User: What is the target, and where does the binder sit?

Target: TVGVPISLLHEGEGRTVTVELKNGEVYRGHLAESEDSMNCQLSDVVLTQRDGQKAKLELVYVRGSQIKLVILPDILKNSPLLGKV

Starting nanobody: EVQLVESGGGVVQPGGSLRLSCAASGFTISYYTLYWYRQAAGIERELIASIDTDGDTNYVDSVKGRFTISRDNSENTMYLQMNSLRAEDTGLYYCTAAALVVWPDRSYEDVEYWGQGTLVTVSS

Computed backbone of the complex, before any changes:
Amino acid sequence: TVGVPISLLHEGEGRTVTVELKNGEVYRGHLAESEDSMNCQLSDVVLTQRDGQKAKLELVYVRGSQIKLVILPDILKNSPLLGKV
Amino acid sequence: EVQLVESGGGVVQPGGSLRLSCAASGFTISYYTLYWYRQAAGIERELIASIDTDGDTNYVDSVKGRFTISRDNSENTMYLQMNSLRAEDTGLYYCTAAALVVWPDRSYEDVEYWGQGTLVTVSS
């Protein structure tokens, strides 16, 4: 059984999320699949590079070890996993 | 250092207009839901407008049709255009930024940043 933060990540599957990497690149797209290790497969991605340039990617696999943070949709604040609002 | 700084407040007559700005530093607003709150004397802080990461906006009924929230991600700044101002709009206006974040150490955080406020006074 995984903890609440990884369960929240899985609840983001099927939704648009933002993944910032340790190298400063930002991937925003549809979270197609997430693994307990935080490896994420994203589709229909807009990549924002460190210099601000944007690129479109159809499918990207991001290793959890490269991730600085994942921003989830606001609607997930109301998840029963959080036990609050 | 994370900072939100409001500006554009001032004294205006009823029916007038003001444009508030909220400049962010230390983080990029692109990935945060942004809000405007206001607080009149003796009253609890009131949420009045929001704009999400996709640009979808929501307003409380008392400001609909008069106020417009917008964001300029390239300038890292949010705005509130306030038209047809009324005496009841007087108050201290705050901007905020919020996101639900999952960190690699397997923690999560409901991140919320606040500005210090800019005063709007509507009086004749």

Expert: The target is small nuclear ribonucleoprotein Sm D3 from Stramenopiles. The binder's CDR3 runs along target strand K68–L72, beside helical residues such as P5 and L8, while CDR1 and CDR2 reach target T18 and R28. Numbering is sequential along each chain. None of these binders has been made or assayed; structures and outcomes alike are predictions.

User: With the start as the reference, what does binder mutant T33S/V101P do?

Expert: T33 hydrogen-bonds to target D74, and V101 rests against target L69. The pair is predicted to be severely damaging, with no reliable pose. Proline may distort the CDR3 strand, though its effect is not isolated.

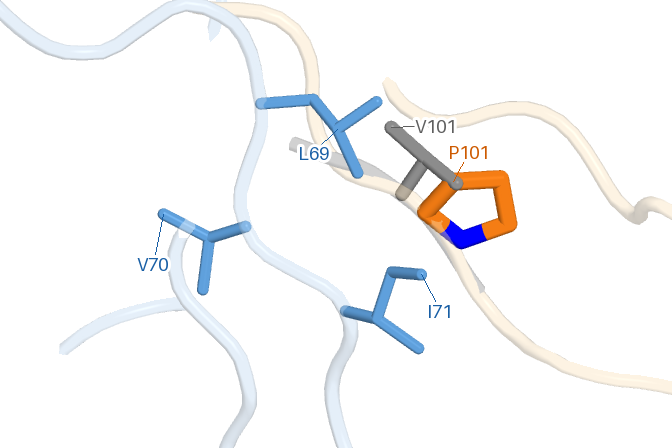
V101P with target L69, V70 and I71, showing the old side chain in gray, the new in orange and the target in blue. Here and below, any dashes link polar atoms that lie close in one sampled model; the discussion ignores those that don't recur across predictions.

User: What about V102I/Y108A?

Expert: V102 touches target P5 and L72 and pairs backbones with V70; Y108 covers target V4, P5, L8 and L82. This mutant is predicted to be tolerated, leaving the reference unchanged. I102 adds target L8, L9 and M38, while A108 keeps only P5, so gained and lost packing may cancel.

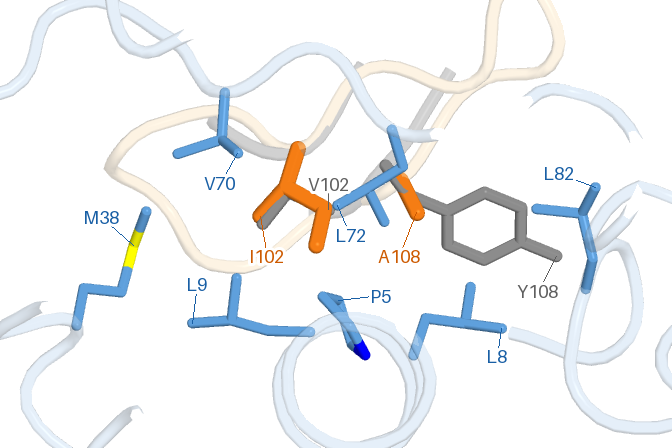
V102I/Y108A with target P5, L8, M38 and L82.

User: And A98V/V102T?

Expert: A98 grazes target D74, and V102 lies against target P5 and L72. The calculation strongly disfavors the pair and cannot place it confidently. Threonine's hydroxyl may suit those nonpolar neighbors poorly, or V98 may crowd the interface.

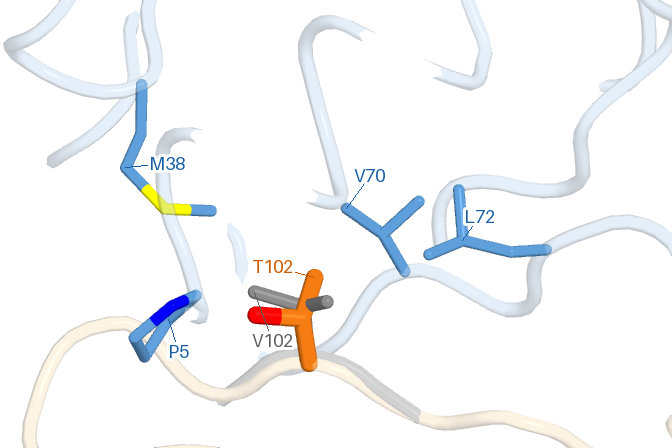
V102T with target P5, M38, V70 and L72.

User: How does V102G fare alone?

Expert: It removes the side chain meeting target P5 and L72, and is predicted to be highly damaging. No dependable pose emerges. Glycine can still form backbone hydrogen bonds, so valine's packing or its preference for strands probably matters.

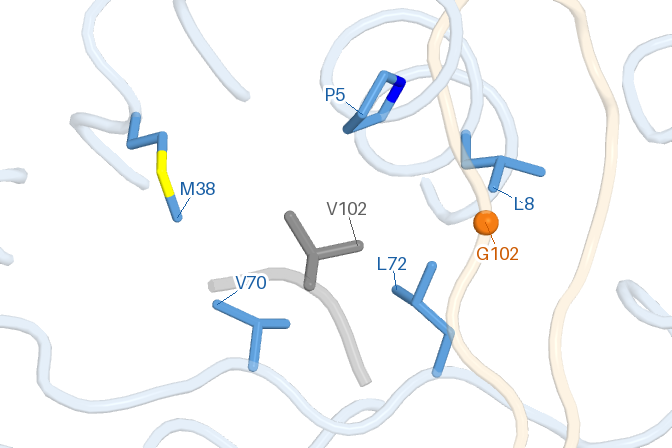
V102G laid onto the reference pose, with target P5, V70 and L72.

User: What happens with Y31V?

Expert: In CDR1, Y31 lies across target T18, V26 and I71. The replacement is disfavored by the calculation, and its placement is uncertain. Valine is probably too short to span this sheet surface.

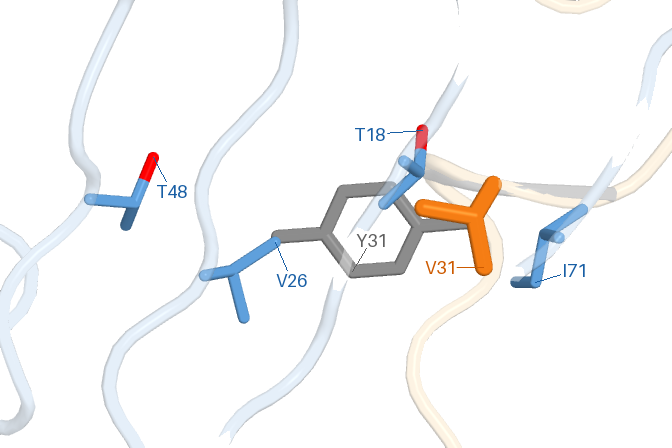
Y31V laid onto the reference pose, with target T18, V26 and I71.

User: And T33I/L100R?

Expert: T33 bonds to target D74; L100 pairs backbones with target L72 and touches L72 and L76. Together the replacements are predicted to be damaging, with no trustworthy pose. Either losing the hydroxyl or putting a charge among leucines could be responsible.

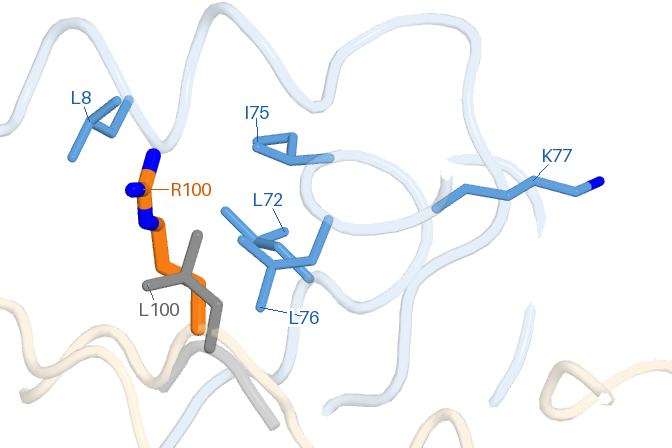
L100R with target L8, L72, L76 and K77.

User: What about T53Y/L100T?

Expert: T53 hydrogen-bonds to target R28, while L100 nestles against target L72 and L76. The calculation disfavors this mutant and leaves its pose unresolved. Tyrosine may be too bulky, or threonine too small and polar.

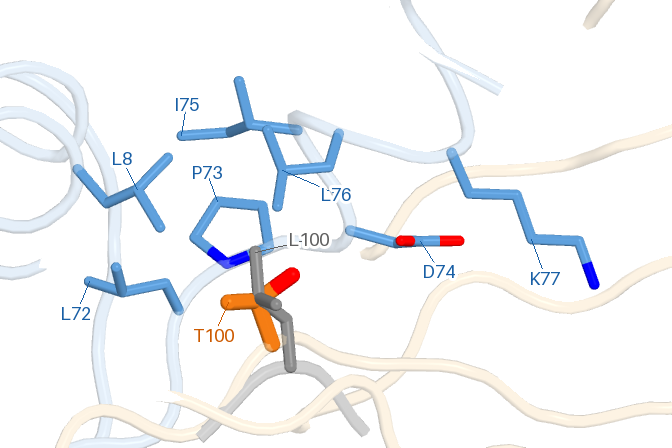
L100T with target L8, L72 and L76.

User: How does A99W/S107L compare?

Expert: A99 only brushes target I71 and D74, as S107 does target P5. The combination is predicted to be very damaging. No convincing pose shows why, but light contact need not mean there is room for tryptophan.

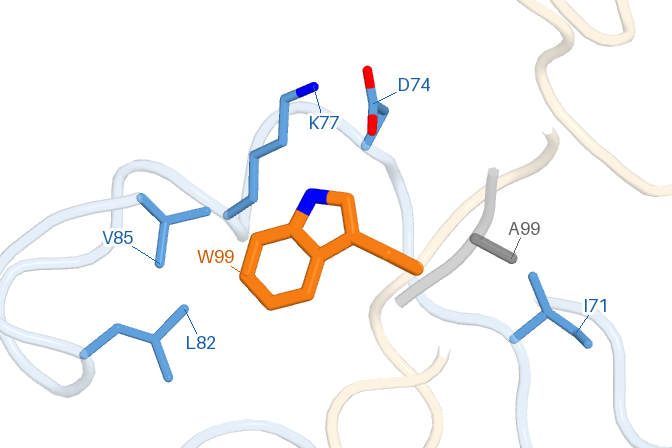
A99W with target I71, D74 and K77.

User: And V101G?

Expert: Removing the side chain that meets target L69 is heavily disfavored by the calculation, which finds no reliable arrangement. Glycine and proline both form strands poorly, suggesting that valine supports the backbone's shape as well as packing.

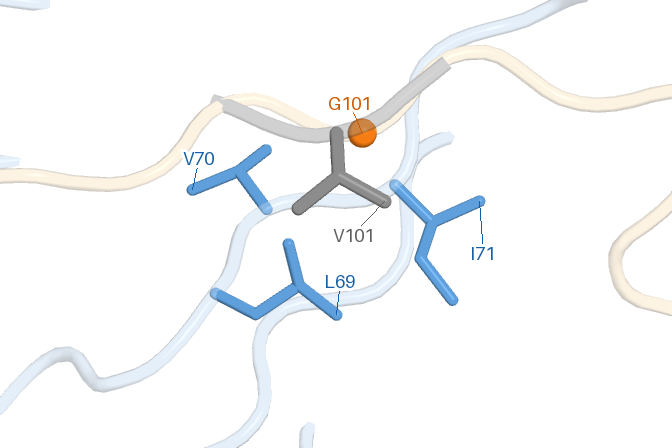
V101G with target L69, V70 and I71.

User: What does L100I do?

Expert: It changes the branching of the side chain facing target L72 and L76. This is predicted to be advantageous and becomes the reference. I100 keeps the backbone bond and contacts target L8, L72, D74 and K77. Isoleucine plausibly suits the extended backbone while remaining hydrophobic.

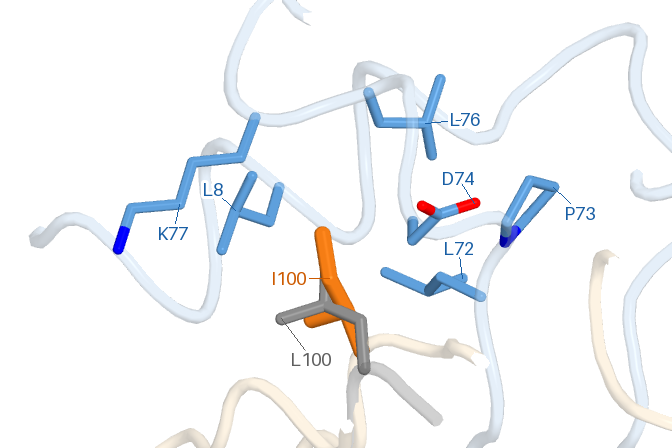
L100I with target L8, L72, D74 and K77.

User: On that background, what about D54E/P104G?

Expert: D54 hydrogen-bonds to target T16 and forms a salt bridge with R28; P104 leans on target K68. The calculation favors the pair, and both join the reference. E54 contacts T16, G104 forms a backbone hydrogen bond with K68, and binder R106 reaches target S37 and M38. Glycine offers flexibility and the amide hydrogen proline lacks, which may extend strand pairing, though neither replacement is isolated.

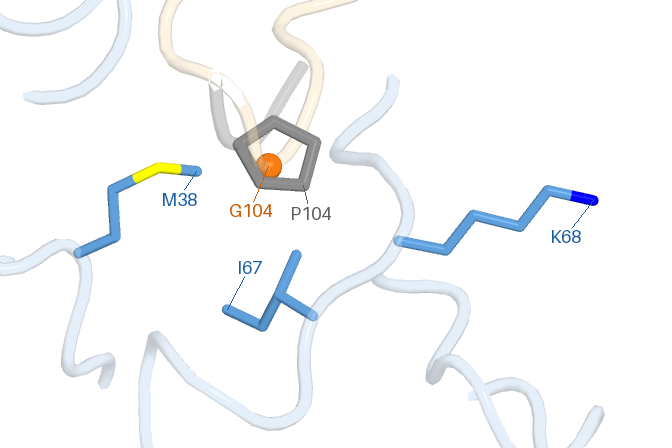
P104G with target M38, I67 and K68.

User: And A98K/R106Y?

Expert: A98 now touches target D74; R106 contacts target I6, S37 and M38, bonding to the S37 backbone. The mutant is predicted to be advantageous and takes over as the reference. Y106 keeps that bond and the I6 and M38 contacts. K98 meets D74 but approaches the like charge of target K77, and binder I100 regains a contact with D74 lost in the previous step. These contacts do not reveal which replacement helps.

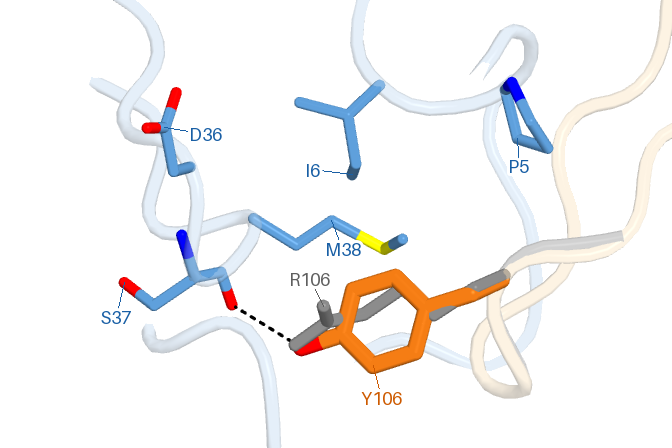
R106Y with target I6, S37 and M38.

User: How about E54Q/E112Y?

Expert: In this reference E54 forms a salt bridge with target R28, and E112 skims target K77. The calculation strongly disfavors the change. Q54 only grazes target T16, Y112 stays peripheral, and binder T33, Y35 and I100 lose contacts with target D74. Removing negative charge near basic target residues may contribute, but the replacements cannot be separated.

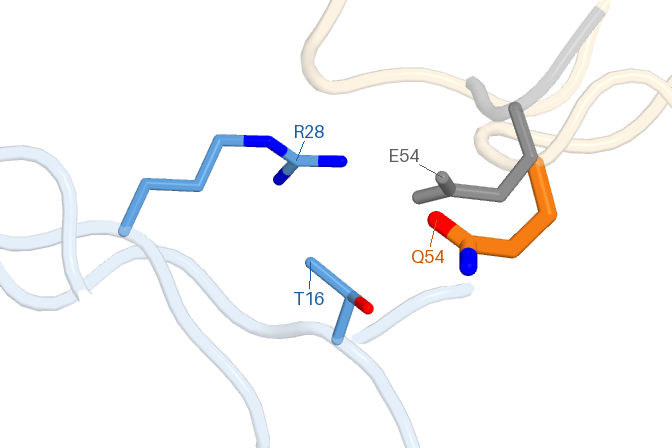
E54Q with target T16 and R28.

User: What does K98A/V102I do?

Expert: K98 sits against target D74 near K77; V102 touches target P5 and bonds to V70. This pair is predicted to be damaging. I102 adds target L8, L9 and L72, but binder V101 loses target L69 and binder W103 loses target K68. The larger side chain may shift the loop in this background, or lysine may be missed.

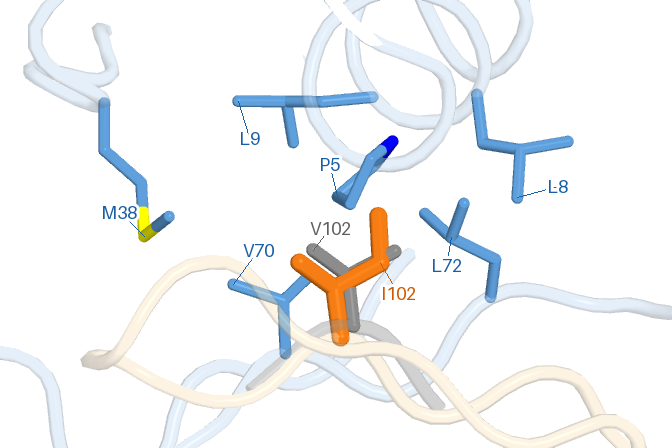
V102I with target P5, L8, L9 and L72.

User: And Y31L/Y108S?

Expert: Y31 covers target T18, R28 and I71, and Y108 covers target V4, P5, L8 and L82. The mutant is disfavored by the calculation. L31 loses R28, S108 retains only P5, and binder T33 loses its bond to target D74. Smaller side chains probably cover these surfaces less well.

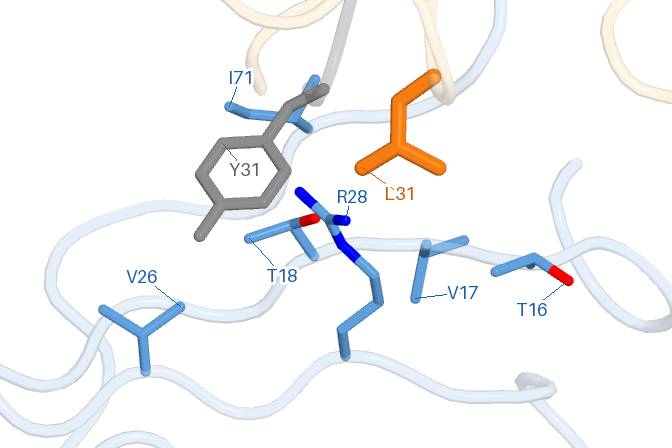
Y31L with target T18, R28 and I71.

User: What about E54D/S107V?

Expert: E54 pairs with target R28, while S107 hardly reaches target P5. The replacements are predicted to be tolerated, and the reference stays. D54 merely brushes target T16, V107 remains marginal, and binder D110 loses its salt bridge to target K77. Neither that bridge nor the one to R28 therefore seems essential, although nearby negative charge may still count.

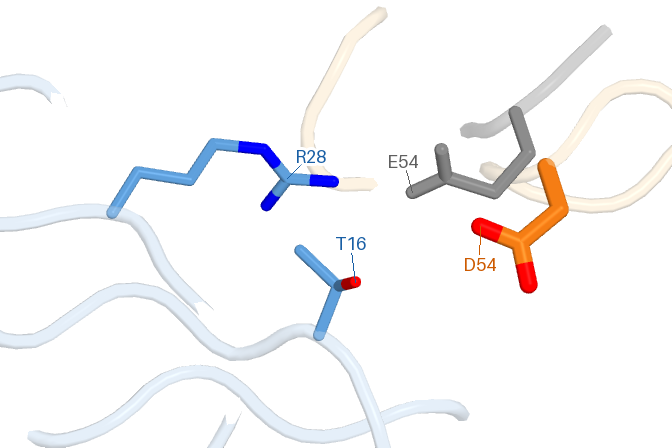
E54D with target T16 and R28.

User: Which design comes out best?

Expert: The calculation strongly favors D54E/A98K/L100I/P104G/R106Y over the start, with moderate confidence in its modelled interface.

Its sequence: EVQLVESGGGVVQPGGSLRLSCAASGFTISYYTLYWYRQAAGIERELIASIDTEGDTNYVDSVKGRFTISRDNSENTMYLQMNSLRAEDTGLYYCTAKAIVVWGDYSYEDVEYWGQGTLVTVSS

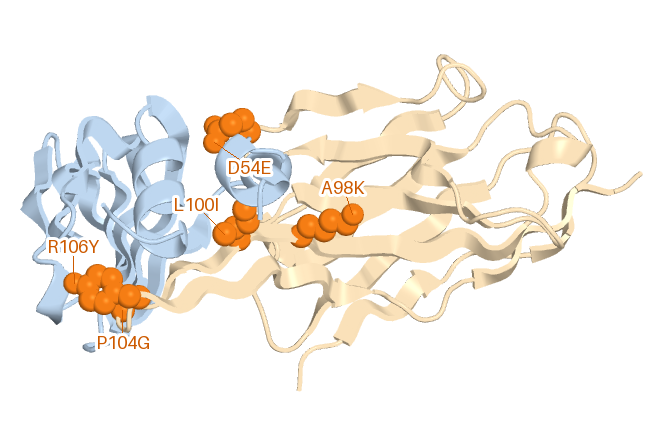
The final complex, with the target pale blue, the binder pale orange and side chains differing from the start as orange spheres.

User: What does this target want from a binder?

Expert: The predictions favor a CDR3 that pairs like a strand, with binder positions 100, 102 and 104 bonding to the backbones of target L72, V70 and K68. Branched hydrophobic side chains suit positions 100–102, where single replacements give the clearest evidence. Binder G104, K98 and Y106 are favored too, but only as parts of paired changes.

Around that strand, the predictions favor an aromatic ring at binder 31 over target T18 and I71, hydroxyls at binder 33 and 53 facing target D74 and R28, and an acidic residue at binder 54; the evidence for these polar positions also comes from pairs. Binder Y108 covers the target's helical patch, though alanine is tolerated there alongside I102.

They argue against glycine at 101 or 102 and valine at 31. More tentatively, they discourage proline at 101, polar or charged side chains at 100 or threonine at 102, great bulk at 99, and removing the acids at 54 and 112 together.